The target was a PilZ domain-containing protein from Pseudoalteromonas, possibly a single domain of it: MIHEDKRRFMRMMVNAQAELTVSQSGEKIVGVCQDLSATGLSVEIDSPLEVGELTTVFINSKSATIPPFNANAKVVRCTSTEDSSDAYIIGLEIVQIN

The starting design was a 69-residue minibinder: MFKIIKEDIDELEEILENAGNEEKYRDVRRKLKKLRKIAESMEETEEAFLALVIMLVKIGKELKKLINQ

The site combined strand residues of the target, including L36, F69 and I94 to I97, with loops near the N-terminus and around S37 and S61. The binder's first helix lay against target R7, F9 and M12, while its third helix crossed the rest of this largely nonpolar surface. All structures and outcomes here came from computation, and no affinity was measured. Each design was compared with its parent, the best design up to that point, and mutations always refer to the binder.

## Design 1: V57T

For predicted binding to the target, V57T was detrimental. V57, in the third helix, had rested against target L36 and S37, and the variant could not be placed reliably. Threonine is close to valine in shape but trades a methyl for a hydroxyl, which suggested that this spot favored a nonpolar group. The parent was retained.

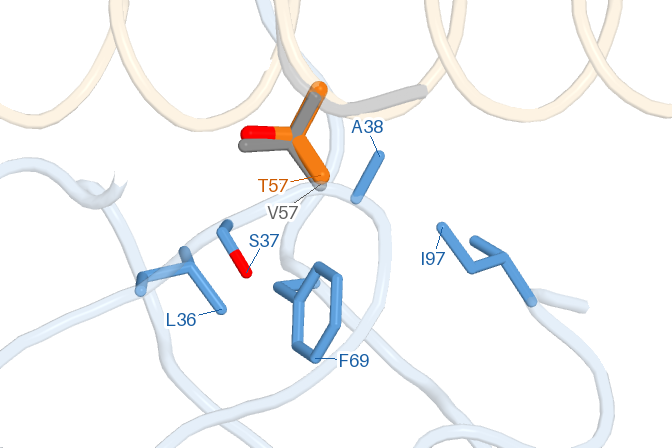
V57T laid onto the parent's pose near target L36 and S37, with the old side chain gray, the new one orange and target residues blue. Here and below, any dashes link polar atoms that lie close in one sampled model; a bond that most other predictions lack is treated as absent in the text.

## Design 2: I54L and V57D

The variant carrying I54L and V57D had weaker predicted binding than the parent and was set aside. Binder I54 had touched target F69, one turn from V57, but the new binding geometry was uncertain. Burying an aspartate beside target L36 would probably be costly, although the reshaped side chain at 54 may also have contributed.

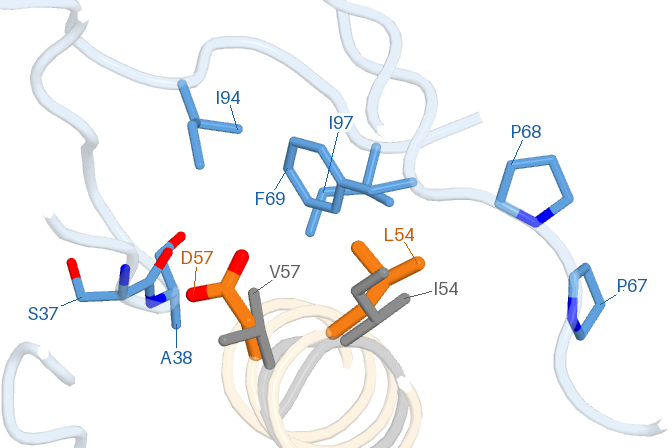
I54L and V57D laid onto the parent's pose near target S37, A38 and F69.

## Design 3: E11R and V57S

With E11R and V57S, the binder was predicted to lose affinity. No dependable pose emerged, and the parent stood. Arginine put a positive charge where binder E11 had met target R7, and serine removed nonpolar bulk at 57. Either could have hurt, but every polar replacement of V57 had now accompanied a loss.

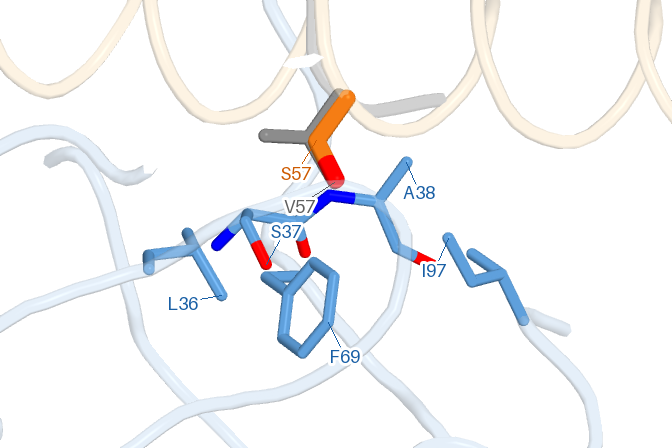
V57S laid onto the parent's pose near target L36 and S37.

## Design 4: I15Y and L50M

Incorporating I15Y and L50M reduced predicted affinity, so neither was kept. Binder I15 had no consistent partner, whereas L50 sat among target V14, A16, I59 and S61. Flexible methionine may have filled that hollow less well, but without a trustworthy model its effect could not be separated from the tyrosine's.

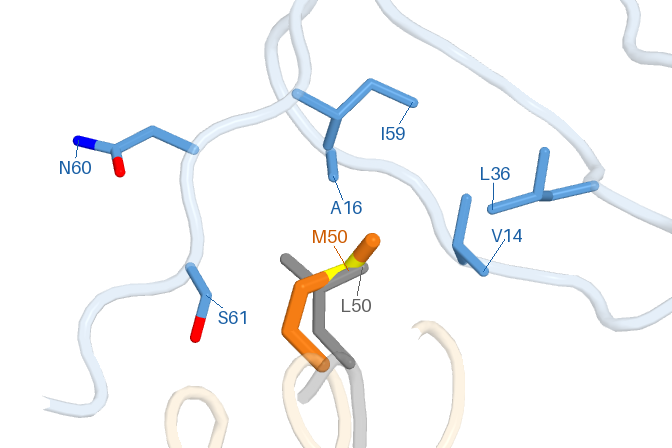
L50M among target V14, A16, I59 and S61.

## Design 5: E47R

E47R gave a binder computed to be looser than the parent, which remained in place. E47 had only grazed target S61, and the variant's position was unresolved, so contacts did not explain the loss. Repulsion between the arginine and nearby target K62 was one possibility.

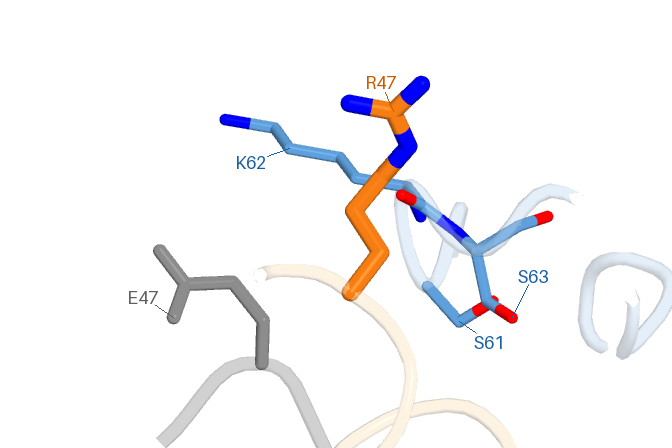
E47R laid onto the parent's pose near target S61, K62 and S63.

## Design 6: K61F

Set against the parent, the K61F variant was predicted to bind far more tightly. Binder K61 had touched target A38 and I97 and hydrogen-bonded to the backbone of I94. Phenylalanine gave up that bond and lay along target I94, V95, Q96 and I97. Covering this mostly nonpolar strand with a flat ring apparently outweighed the lost polar interaction.

Elsewhere, binder D8 gained target M10, while binder L50 and L56 lost target I59 and M12, respectively. This design became the parent.

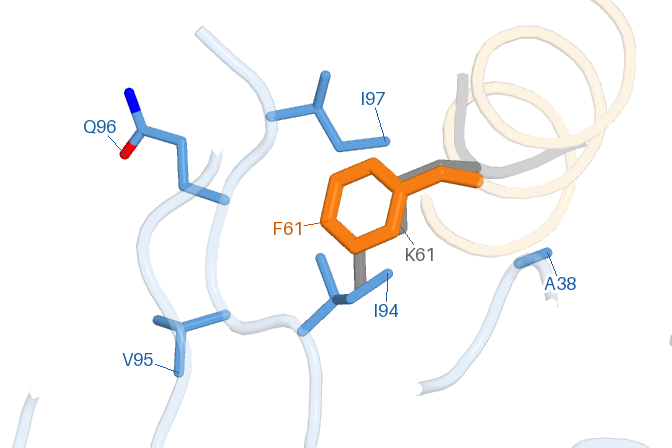
K61F beside target I94, V95, Q96 and I97.

## Design 7: L12F

As far as modelled binding went, L12F was neutral. Leucine and phenylalanine both contacted target F9 from the first helix, so the larger ring found no additional partner. The position appeared to accept either hydrophobe, and the parent kept L12.

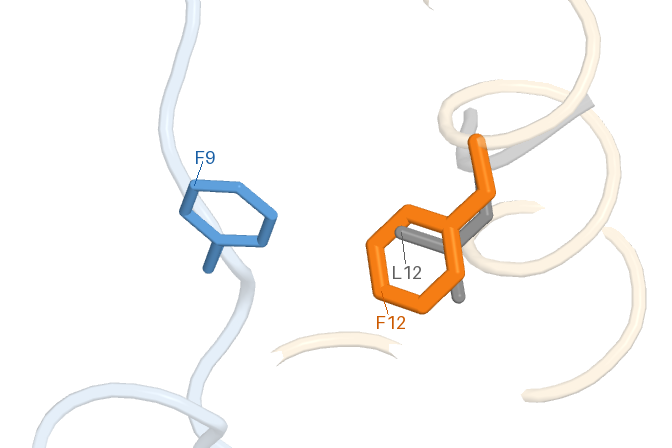
L12F beside target F9.

## Design 8: K58Y

Predicted binding of the K58Y variant was weaker than the parent's. Binder K58 hydrogen-bonded to the backbone of target P68 and touched I97. Tyrosine preserved both interactions and added target F69, so the contacts did not account for the decline. An extra contact was no guarantee of improvement, and lysine stayed.

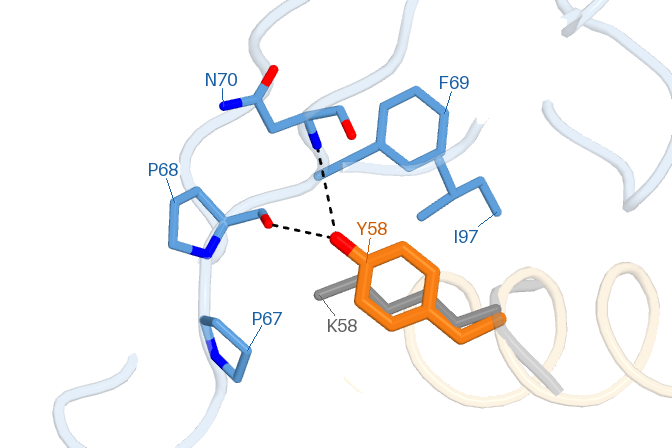
K58Y near target P68, F69 and I97.

## Design 9: L50T and F61M

The variant with L50T and F61M was expected to lose much of its affinity. Threonine only brushed target V14 and A16, which leucine had pressed against. Methionine reached target A38 and I97 but left I94, V95 and Q96. Binder L12 and K64 also lost target F9 and T39, respectively, though V57 gained A38. Thinner nonpolar coverage at both mutated positions was a plausible cause, and both mutations were dropped.

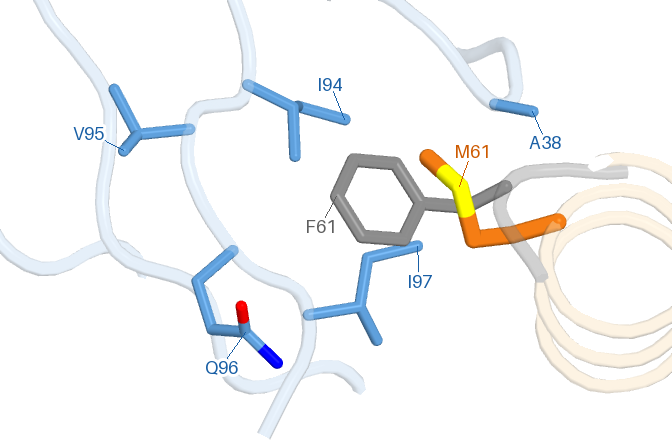
F61M near target A38 and I94 to I97.

## Design 10: E47F and I54V

Introducing E47F and I54V sharply reduced computed affinity. Phenylalanine at 47 met target K62 and S63, polar partners for an aromatic ring, while the shorter valine at 54 kept target F69 but lost S61. New contacts from binder F49 to target M12 and from V57 to A38 did not compensate. Either mutation could have been responsible, and the parent was unchanged.

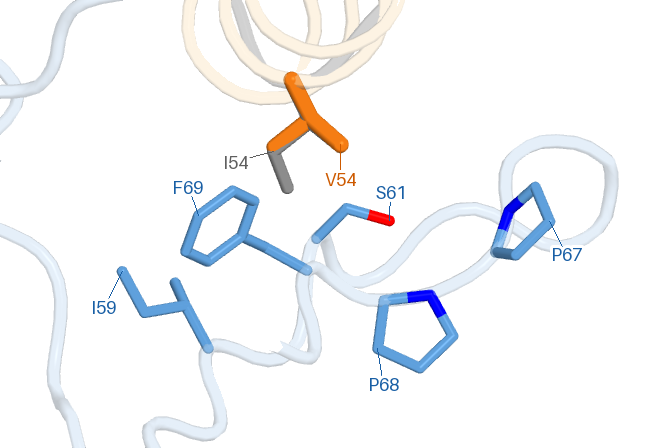
I54V near target S61 and F69.

## Design 11: I4V

I4V left the binder likely on par with the parent in predicted affinity. Both side chains touched target M12 from the start of the first helix, so isoleucine's extra carbon seemed dispensable. The mutation was not carried forward.

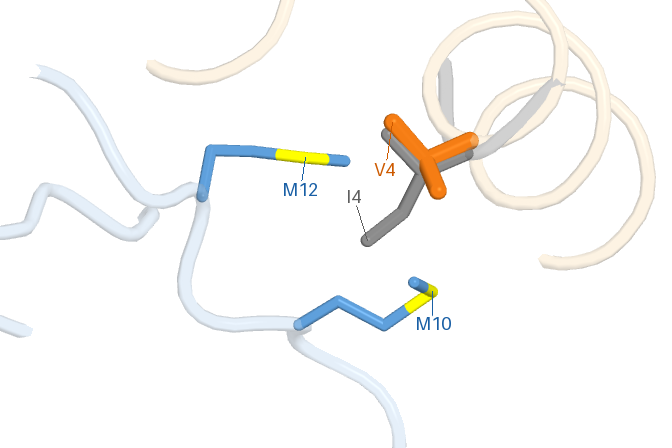
I4V near target M10 and M12.

## Design 12: F49I and F61L

Compared with the parent, the variant with F49I and F61L was predicted to bind far more weakly and was discarded. It could not be positioned with confidence. Binder F49 had only skimmed target M13 and V14, whereas F61 had spanned I94 to I97. Loss of the ring at 61 was thus the likelier cause, consistent with design 9, although neither design isolated it.

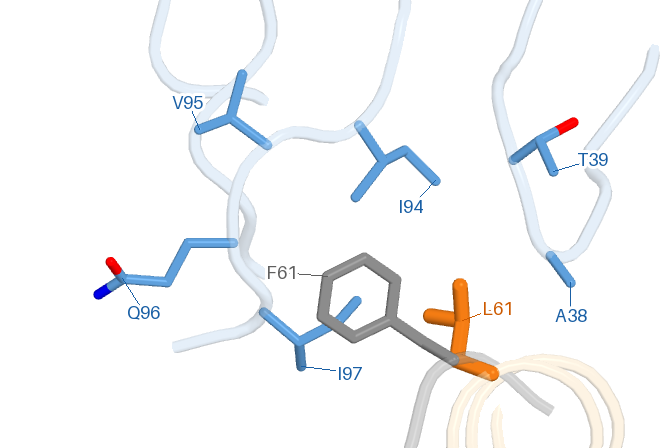
F61L near target I94 to I97.

## Design 13: I15L and L56F

For computed binding, the pairing of I15L and L56F was detrimental. Binder I15 had touched target R8 in this parent, and leucine found no lasting partner. Phenylalanine at 56 engaged target M12 more fully than leucine had, but binder I4 lost that same methionine, perhaps crowded away. Binder L50 regained target I59, yet the exchange was unfavorable overall and the parent stood.

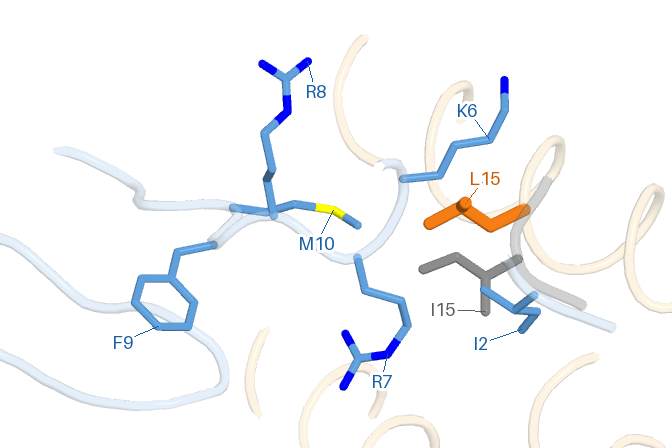
I15L near target R8 and F9.

## Design 14: V53F and I54Q

The variant combining V53F and I54Q had far weaker predicted binding than the parent, and no reliable pose. Binder V53 had fitted against target M12, V14 and L36, and I54 against S61 and F69. A ring may have overfilled the first space, and an amide may have suited the aromatic F69 poorly. Neither mutation was retained.

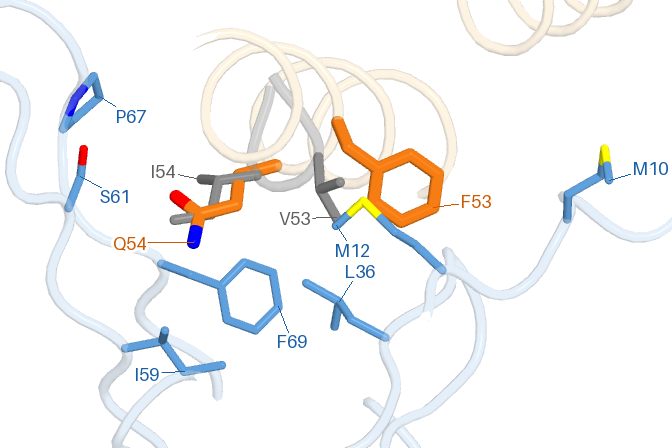
V53F and I54Q near target M12, L36, S61 and F69.

## Design 15: V53A and K64I

With V53A and K64I, the binder was predicted to gain affinity. Alanine kept target M12 but gave up V14 and L36, and isoleucine kept target F9 but gave up T39. The new contacts arose in the first helix, where binder E11 and I15 reached target F9 and L12 reached M10.

A smaller residue at 53 and a nonpolar one at 64 may have let the target's N-terminal loop settle against both helices. Neither could be credited alone, and both passed into the new parent.

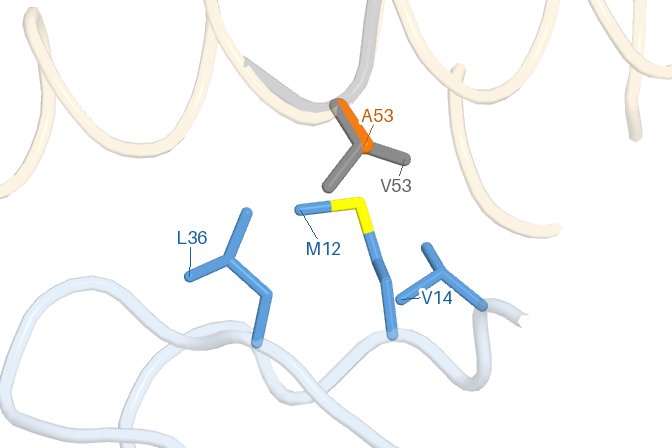
V53A near target M12, V14 and L36.

## Design 16: I15E

Incorporating I15E greatly reduced predicted affinity. Binder I15 now lay against target I2 and F9. Glutamate kept I2 but exchanged F9 for K6, and binder A19 also met I2. Any attraction to the lysine apparently failed to repay the loss of nonpolar contact with F9, so I15 stayed.

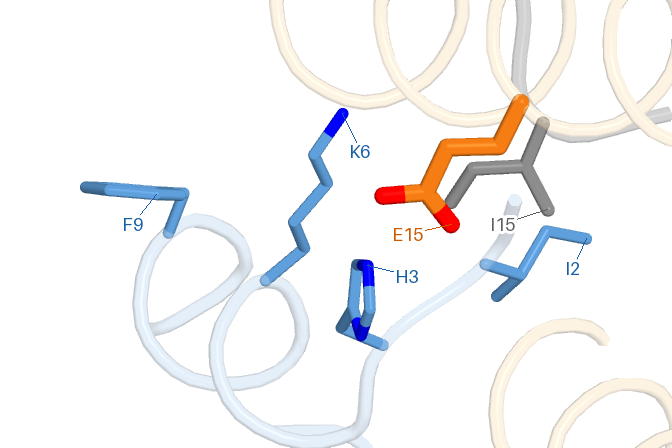
I15E near target I2, K6 and F9.

## Design 17: L63F

L63F produced a binder modelled as looser than the parent. L63, late in the third helix, had no persistent target contact. Phenylalanine reached target I2, but binder V57 lost target A38. The ring may have shifted the helix at the expense of a more central contact, and it was not kept.

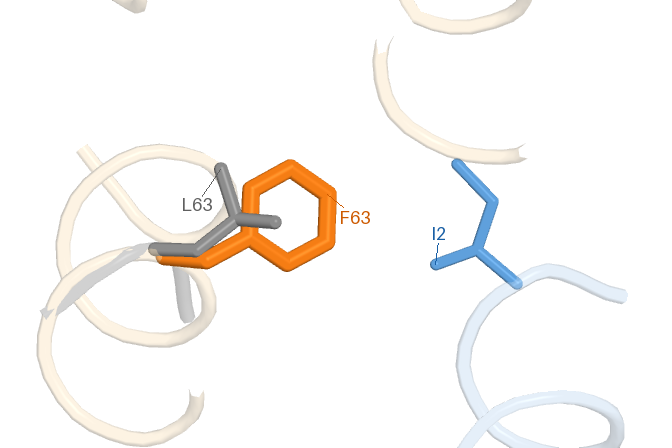
L63F beside target I2.

## Design 18: E17R

The E17R variant and the parent were predicted to bind about equally. Neither side chain made regular contact with the target, which probably explained why reversing this first-helix charge mattered so little. The parent kept E17.

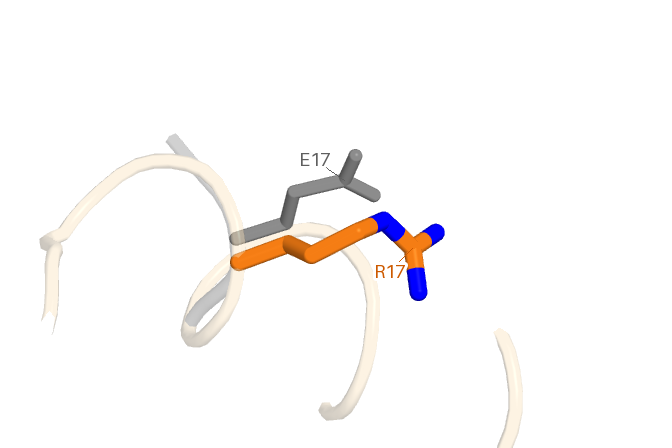
E17R, with no target residue close enough to be drawn.

## Design 19: E11A

For expected binding to the target, E11A was detrimental. Binder E11 had leaned on target F9, presumably through its methylene groups, and alanine no longer reached it. Binder L12 and L56 also lost target M10, suggesting that the longer side chain helped hold this loop in place. The mutation was rejected.

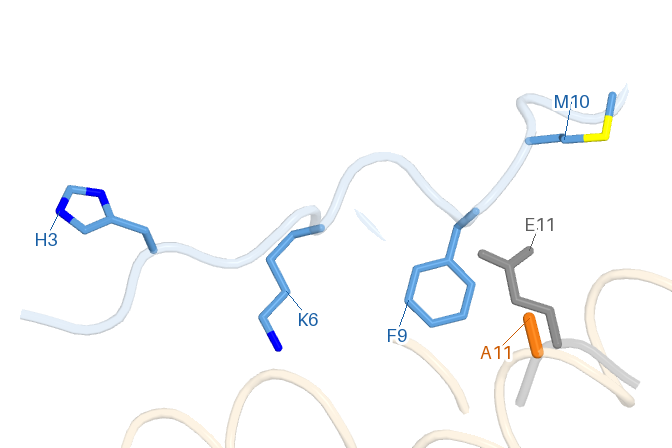
E11A near target F9 and M10.

## What the target favored

The best design was design 15, which carried V53A, K61F and K64I and was predicted to bind far better than the start: MFKIIKEDIDELEEILENAGNEEKYRDVRRKLKKLRKIAESMEETEEAFLALAIMLVKIGFELIKLINQ

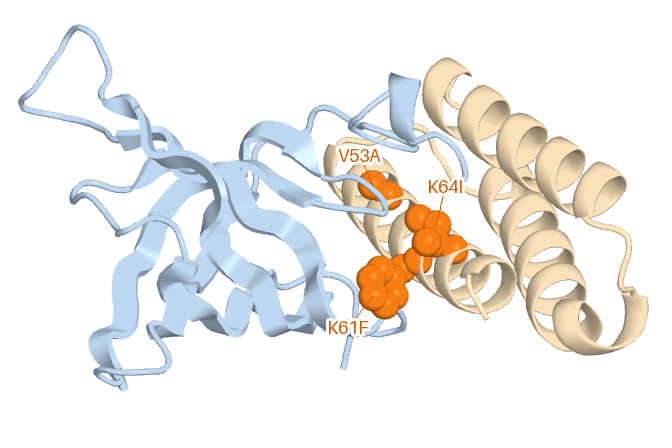
The final complex, with the target pale blue, the binder pale orange and side chains that differ from the start as orange spheres.

The predictions favored a largely nonpolar third helix, with phenylalanine at 61 along target I94 to I97 and valine at 57 against target L36 to A38. Binder L50, by target V14 and A16, and I54, by target S61 and F69, were best left intact, although they were only mutated alongside other positions. Lysine was preferred to tyrosine at 58, beside the backbone of target P68.

The target's N-terminal loop formed a second anchor. Its F9 was best served by isoleucine at binder 15, a side chain longer than alanine at 11 and either leucine or phenylalanine at 12. Alanine at 53 and isoleucine at 64 were favored as a pair, while positions 4 and 17 tolerated the changes tried.

The predictions argued against polar residues at 57, glutamate at 15, arginine at 47 and, less certainly, giving up the ring at 61. They also discouraged adding aromatic bulk simply to gain contacts, as at 58 and 63.